# Shaping a minibinder against the protease Prp

Our target is the ribosomal processing cysteine protease Prp from Congzhengia: MTEICVYRKNKDIVKYSVSGHTGFGPAGEDIVCAAVSALCQAALNGLTDVVGIKAGFEVREGYLACIIPETISEPERRDADILLKTLVLSLKDLEEQYGDYITITELEV

We start from this 67-residue minibinder: SEEEIREVLRRLKAIFRRMNELLRVMQGDDPEARERARRERRRLFAEAVALAARLFALLVEQARENQ

This is the structural model for those sequences.
Amino acid sequence: MTEICVYRKNKDIVKYSVSGHTGFGPAGEDIVCAAVSALCQAALNGLTDVVGIKAGFEVREGYLACIIPETISEPERRDADILLKTLVLSLKDLEEQYGDYITITELEV
Amino acid sequence: SEEEIREVLRRLKAIFRRMNELLRVMQGDDPEARERARRERRRLFAEAVALAARLFALLVEQARENQ
């Protein structure tokens, strides 16, 4: 089971986390986990290498969180929002098709 | 085959795990180490994309064998 948390302050996504599945499971679960990982890494590269923001990261076994700094400029926030909304949209599409393998929780901070 | 699919998935998991560990280096104090980690993460992601393409081909082939 891949667990995703999306954290918003008002309308802005300020953090997301991905956790779970540290071992090998059924092939379907592992395929969904790989898809989630690829989407999250693409979005992370977009934030760091395309928009150019210095995101914070929390990394441990089976867990990654990405934190969007409050200090980014208004143009950077706008660009980051496009990337983050695209990521969330794609993850929700996966959840709709593969809900046994992925859970998305949205939280207000 | 099922064995080939499992091996590709194992390699993908290892790649993404390594990419996450390199994020710790990217947060560190050494600019040259940060840049090396950024480049290695990009190299690893390119490898993951290639493996995803192979995974897709294997899955299509397995679906045909099950018909």

Let's look at the site. The target offers a helical surface from Ala27 to Asp49, a loop around His21, and strands carrying Phe57, Val59 and Leu64. The binder's first helix reaches all three regions, while its second lies against the helical surface.

All structures and binding effects here are computed, not measured. Every mutation is in the binder, and each variant is built on the best design so far and compared with it.

## 1. Ala52Leu

Predicted binding after Ala52Leu is better than that of the starting design. On the binder's second helix, alanine has no lasting target contact, whereas leucine just grazes target Ala34 and Ala38. Binder Lys13 also gains contact with target His21. The longer side chain plausibly helps cover a nonpolar patch, and we keep it.

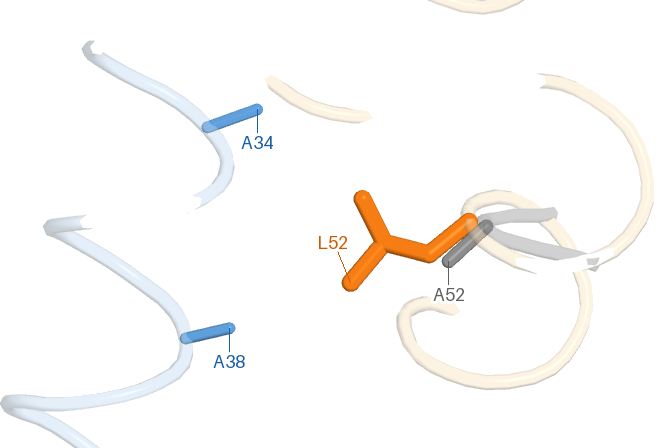
Ala52Leu beside target Ala34 and Ala38, with the old side chain gray, the new one orange and target residues blue. The close-ups each come from a single predicted structure, whose polar contacts are dashed; some don't hold up in repeat predictions, and the text doesn't count them.

## 2. Lys13Phe + Arg38Met

For Lys13Phe + Arg38Met, the computed effect on binding is favorable. On the first helix, position 13 trades hydrogen bonds and a salt bridge for packing against target Thr22, Gly23, Asp30, Cys33 and Ala34. On the second, position 38 still touches target Asp49 but loses its salt bridge. Burying a ring may be worth more than those polar links, though we cannot credit either mutation alone. Both carry forward.

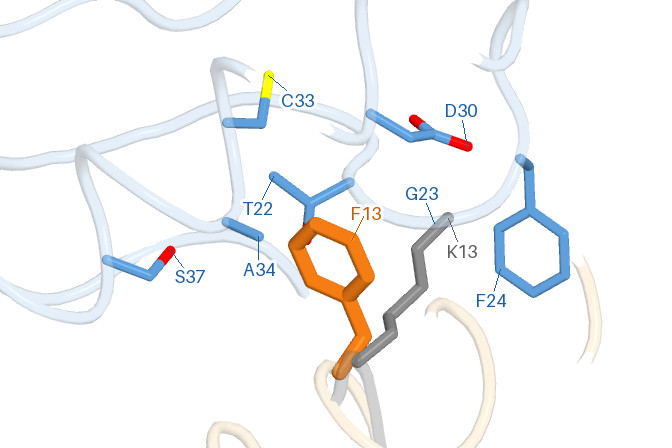
Lys13Phe among target residues including Gly23, Asp30, Cys33 and Ala34.

## 3. Arg6Asn + Leu52Tyr

With Arg6Asn + Leu52Tyr present, the binder's hold is predicted to loosen greatly. Position 6 loses its hydrogen bond to the backbone of target Gly25, while the tyrosine bonds to the backbone of target Ala34 and Ala35. Perhaps the ring is too bulky, or perhaps the arginine matters more than the new bonds. We keep neither mutation.

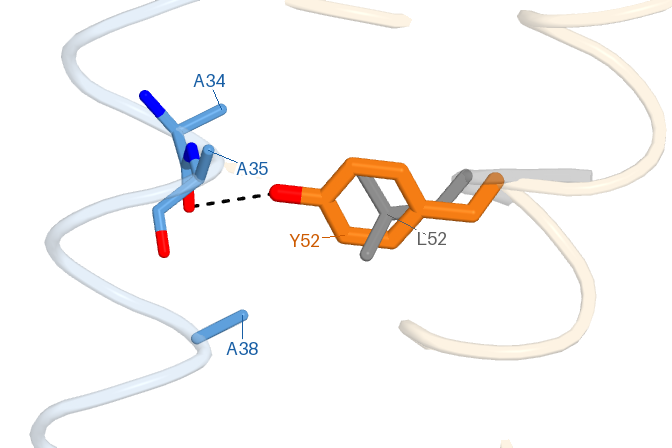
Leu52Tyr beside target Ala34, Ala35 and Ala38.

## 4. Glu21Arg + Arg41Lys

On Glu21Arg + Arg41Lys, the predicted verdict is much worse. Position 21 loses a glancing contact with target Val59. Lysine at 41 preserves hydrogen bonds to target Gln41 and Asn45, although binder Phe16 slips off target Gln41. These modest changes don't readily explain so large a drop. Both mutations are set aside.

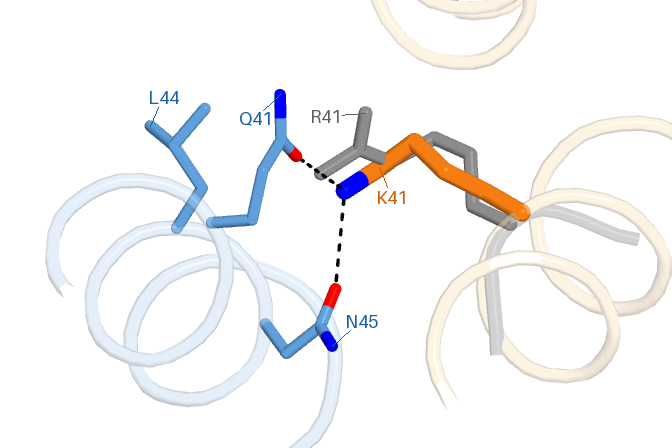
Arg41Lys with target Gln41, Leu44 and Asn45.

## 5. Asn20Tyr

Should Asn20Tyr be adopted, the target is expected to be held far more weakly. Midway along the first helix, asparagine hydrogen-bonds to target Gln41. Tyrosine instead rests against target His21, Gln41 and Leu64, and binder Leu23 loses its contact with that leucine. The spot seems to suit a compact polar group, so asparagine stays.

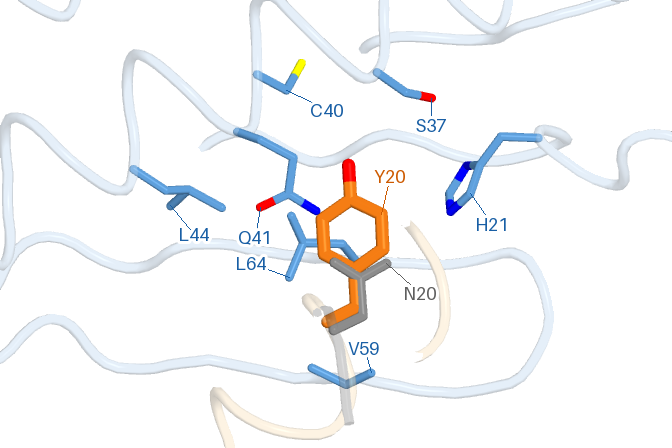
Asn20Tyr among target residues including His21, Gln41 and Leu64.

## 6. Arg24Leu + Phe56Ala

Modelled binding after Arg24Leu + Phe56Ala is better than that of the best design so far. Leucine gives up arginine's hydrogen bond to the backbone of target Val59 but still lies against that valine, a natural nonpolar partner. Position 56 has no stable target contact before or after, so the contacts leave the gain largely unexplained. We carry both forward.

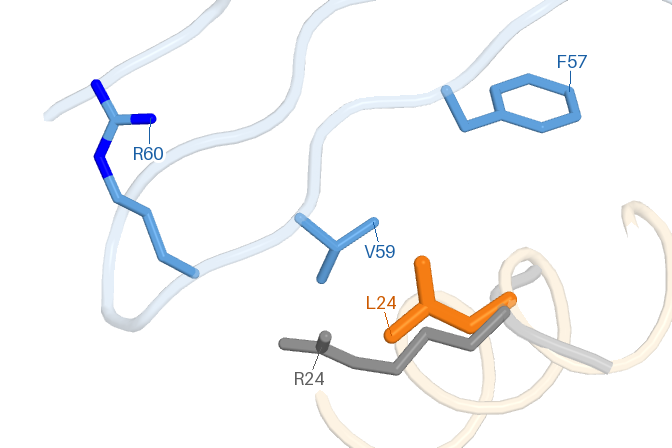
Arg24Leu beside target Phe57, Val59 and Arg60.

## 7. Gln27Met + Arg41Tyr

Once Gln27Met + Arg41Tyr is in place, the predicted grip loosens sharply. Methionine touches target Gly56 and Phe57 but lacks glutamine's hydrogen bond to the Phe57 backbone. Tyrosine bonds to target Gln41 but not Asn45, and binder Phe16, Met26 and Met38 each lose packing. Either missing bond could contribute, and we discard the pair.

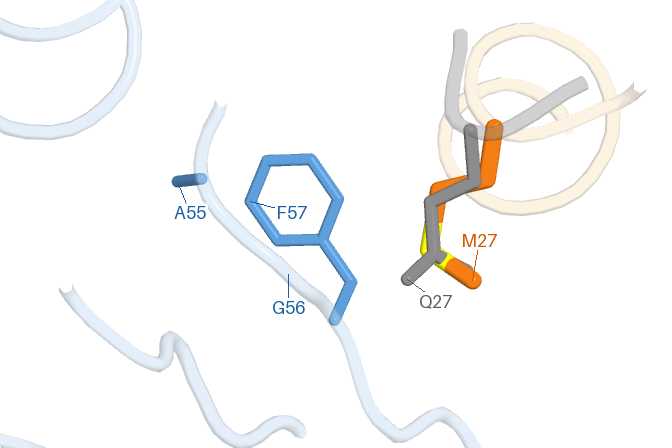
Gln27Met with target Ala55, Gly56 and Phe57.

## 8. Asn20Ser + Arg41Lys

For Asn20Ser + Arg41Lys, the computed call is far worse. Serine keeps the hydrogen bond to target Gln41, but lysine now bonds only to target Asn45. Binder Phe16 again leaves target Gln41, and binder Gln27 loses its backbone partner. Both lysine variants fare poorly, which casts suspicion on lysine without isolating it. Neither mutation stays.

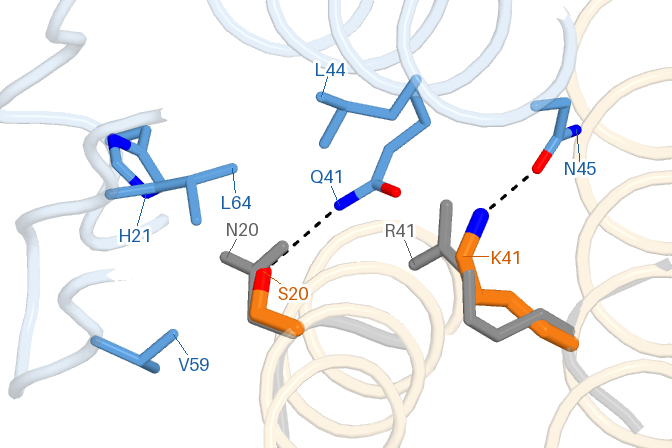
Asn20Ser + Arg41Lys near target residues including Gln41, Asn45 and Val59.

## 9. Leu9Phe

If we adopt Leu9Phe, the target is predicted to be held about equally tightly. Early in the first helix, phenylalanine retains leucine's contacts with target Asp30 and Ile31 but misses Ala27, while binder Phe13 loses target His21. The larger hydrophobic group appears tolerated without adding anything, so leucine remains.

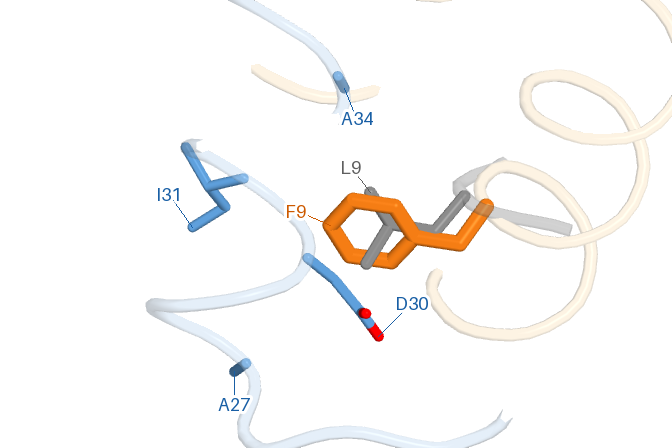
Leu9Phe beside target Ala27, Asp30, Ile31 and Ala34.

## 10. Arg42Tyr

The modelled effect of Arg42Tyr on binding is strongly unfavorable. This second-helix arginine forms a salt bridge with target Asp49. Tyrosine hydrogen-bonds to that aspartate and leans on it and on target Asn45, while binder Met26 loses target Thr48. A neutral ring is apparently a poor substitute for the positive charge here, and we retain arginine.

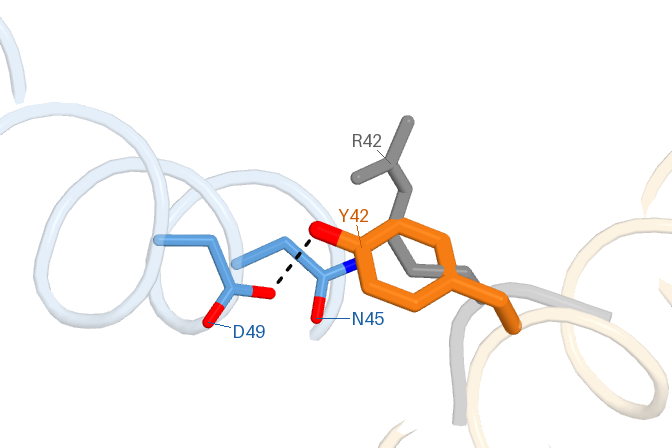
Arg42Tyr with target Asn45 and Asp49.

## 11. Phe45Ile + Leu55Tyr

After Phe45Ile + Leu55Tyr, predicted binding is far worse than that of the best design so far. Both positions keep their target partners: Ala38, Gln41 and Ala42 for position 45, and Ile31 for position 55. Packing shifts elsewhere, with binder Phe16 losing target Gln41 and binder Leu59 losing target Ile31. Isoleucine may cover the helix less well than a broad ring, or tyrosine may crowd its neighbors. We drop both.

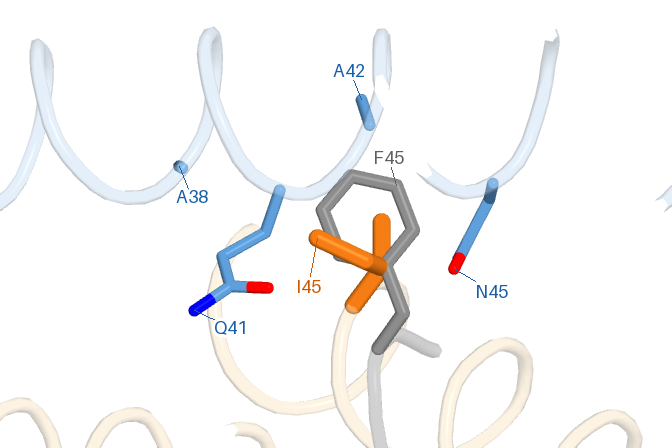
Phe45Ile against target Ala38, Gln41, Ala42 and Asn45.

## 12. Leu9Met + Phe45Leu

Leu9Met + Phe45Leu has an unfavorable computed effect on binding. Methionine keeps target Asp30 but lets go of Ala27 and Ile31. Leucine at 45 reaches the same residues as phenylalanine, with less surface to offer. Thinner nonpolar coverage at either position could be responsible, and neither mutation is kept.

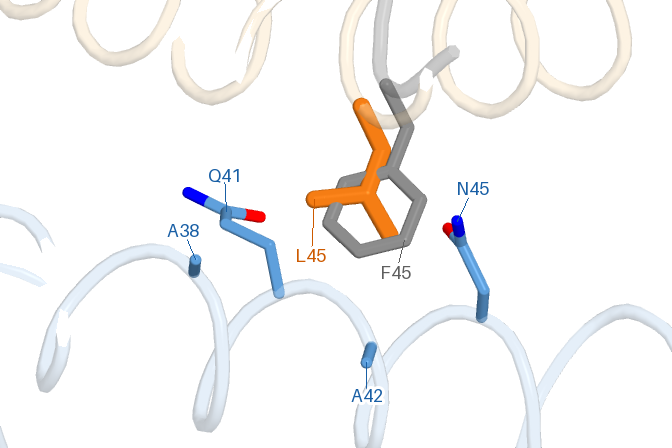
Phe45Leu against target Ala38, Gln41, Ala42 and Asn45.

## 13. Leu9Met + Phe16Met

Provided Leu9Met + Phe16Met is present, the hold is expected to weaken greatly. Position 9 loses the same contacts as before. At 16, phenylalanine spans target Ala34, Ser37, Ala38 and Gln41, whereas methionine reaches only Ser37 and Ala38. Since the previous variant shares Leu9Met and suffers less, the ring at 16 probably matters. We pass on both mutations.

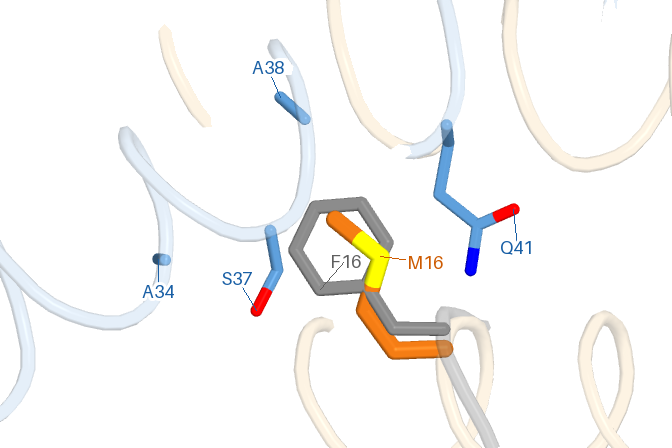
Phe16Met with target Ala34, Ser37, Ala38 and Gln41.

## 14. Met38Arg + Arg41His

For Met38Arg + Arg41His, the prediction is worse binding. Restoring arginine at 38 restores the salt bridge to target Asp49, but the shorter histidine bonds to target Gln41 without reaching Asn45. Binder Phe16 and Met26 also lose packing. The recovered charge pair seems not to compensate, so we leave both behind.

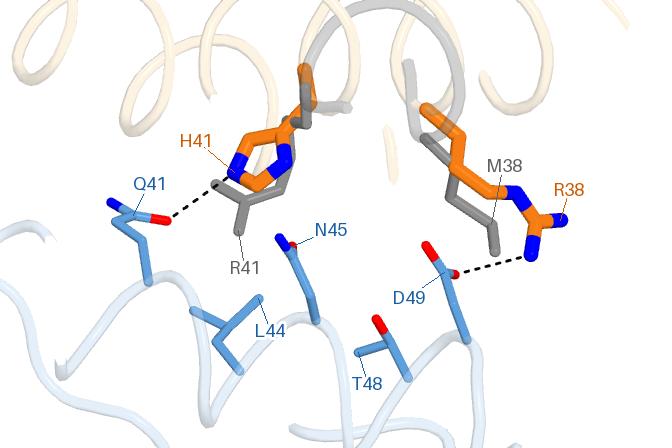
Met38Arg + Arg41His near target residues including Gln41, Asn45 and Asp49.

## 15. Gln27Tyr + Arg34Tyr

Should we adopt Gln27Tyr + Arg34Tyr, the target is predicted to be held more weakly. Tyrosine at 34 replaces a positive charge near target Lys54 with packing, which sounds helpful. But tyrosine at 27 touches target Gly56 in place of Phe57 and forfeits the backbone hydrogen bond, possibly the greater cost. Neither carries forward.

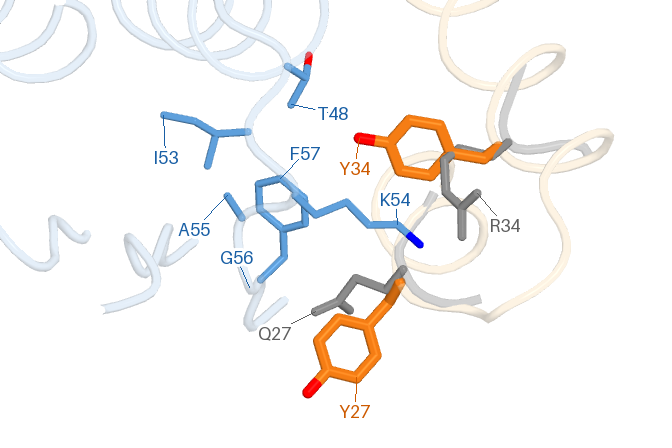
Gln27Tyr + Arg34Tyr along target residues including Lys54, Gly56 and Phe57.

## 16. Met38Arg + Leu52Gly

Computed binding after Met38Arg + Leu52Gly is worse than that of the best design so far. The salt bridge to target Asp49 returns, but position 52 loses its light touch on the target, and binder Gln27 loses its hydrogen bond. Glycine also tends to destabilize helices, which may contribute. We keep methionine and leucine.

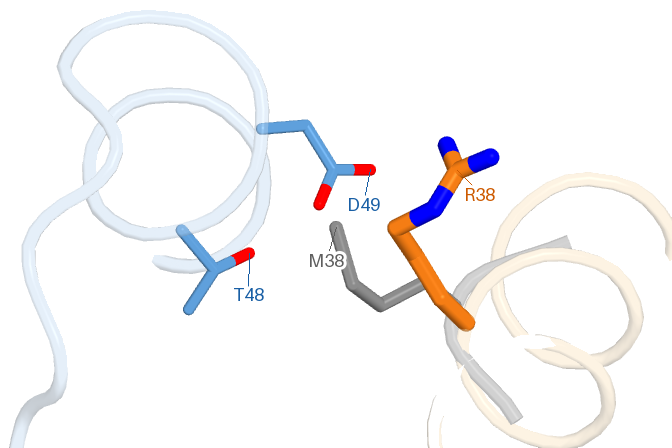
Met38Arg beside target Thr48 and Asp49.

## 17. Gln27Asp + Met38His

The predicted effect of Gln27Asp + Met38His is strongly unfavorable. Histidine hydrogen-bonds to target Asp49, but aspartate only brushes target Lys54, Ala55 and Phe57. Being shorter than glutamine and lacking its amide donor, it may be unable to make the backbone bond. Neither mutation is retained.

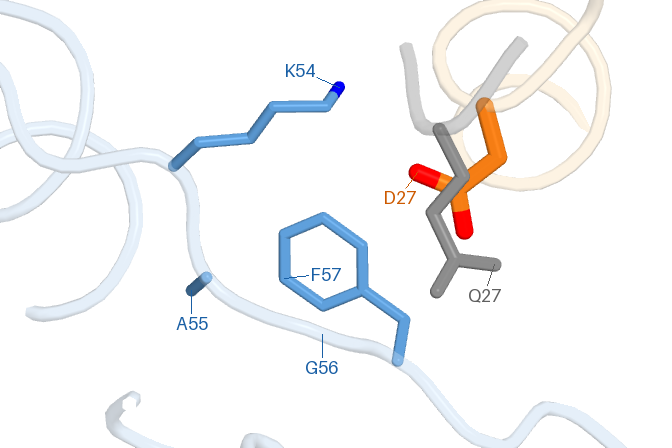
Gln27Asp with target Lys54, Ala55, Gly56 and Phe57.

## What this target asks of a binder

The best design overall is variant 6: SEEEIREVLRRLFAIFRRMNELLLVMQGDDPEARERAMRERRRLFAEAVALLARLAALLVEQARENQ

It carries Lys13Phe + Arg24Leu + Arg38Met + Ala52Leu + Phe56Ala. Its predicted binding is far better than at the start, and its interface is modelled with confidence.

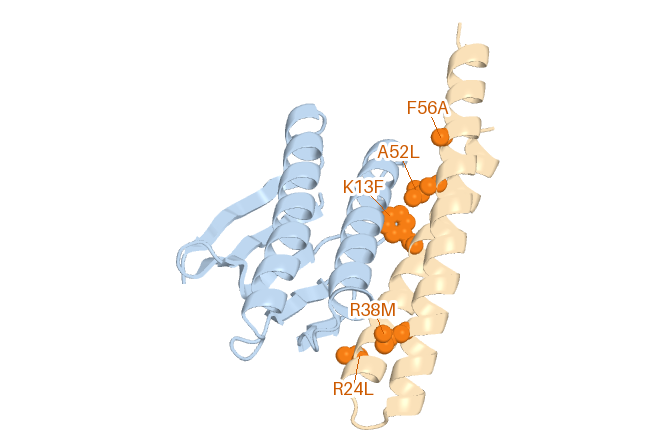
The whole final complex, with the target pale blue, the binder pale orange and the side chains that differ from the start as orange spheres.

So what do the predictions favor? First, nonpolar cover for the target's alanine-rich helical surface: phenylalanines at binder positions 13, 16 and 45, leucine at 52, and leucines at 9, 55 and 59 around target Ile31, with phenylalanine tolerated at 9. Binder Leu24 and Met38 extend that cover to target Val59 and Asp49. Remember that of the retained mutations, only Ala52Leu is tested alone.

Second, they favor well-placed polar groups: binder Asn20 bonding to target Gln41, binder Arg41 spanning target Gln41 and Asn45, binder Gln27 meeting the backbone of target Phe57, and binder Arg42 pairing with target Asp49.

Finally, they argue against tyrosine at binder positions 20 and 42. Less directly, because the mutations come in pairs, they argue against replacing binder Gln27 or Arg41, removing the rings at 16 or 45, or putting glycine or tyrosine at 52.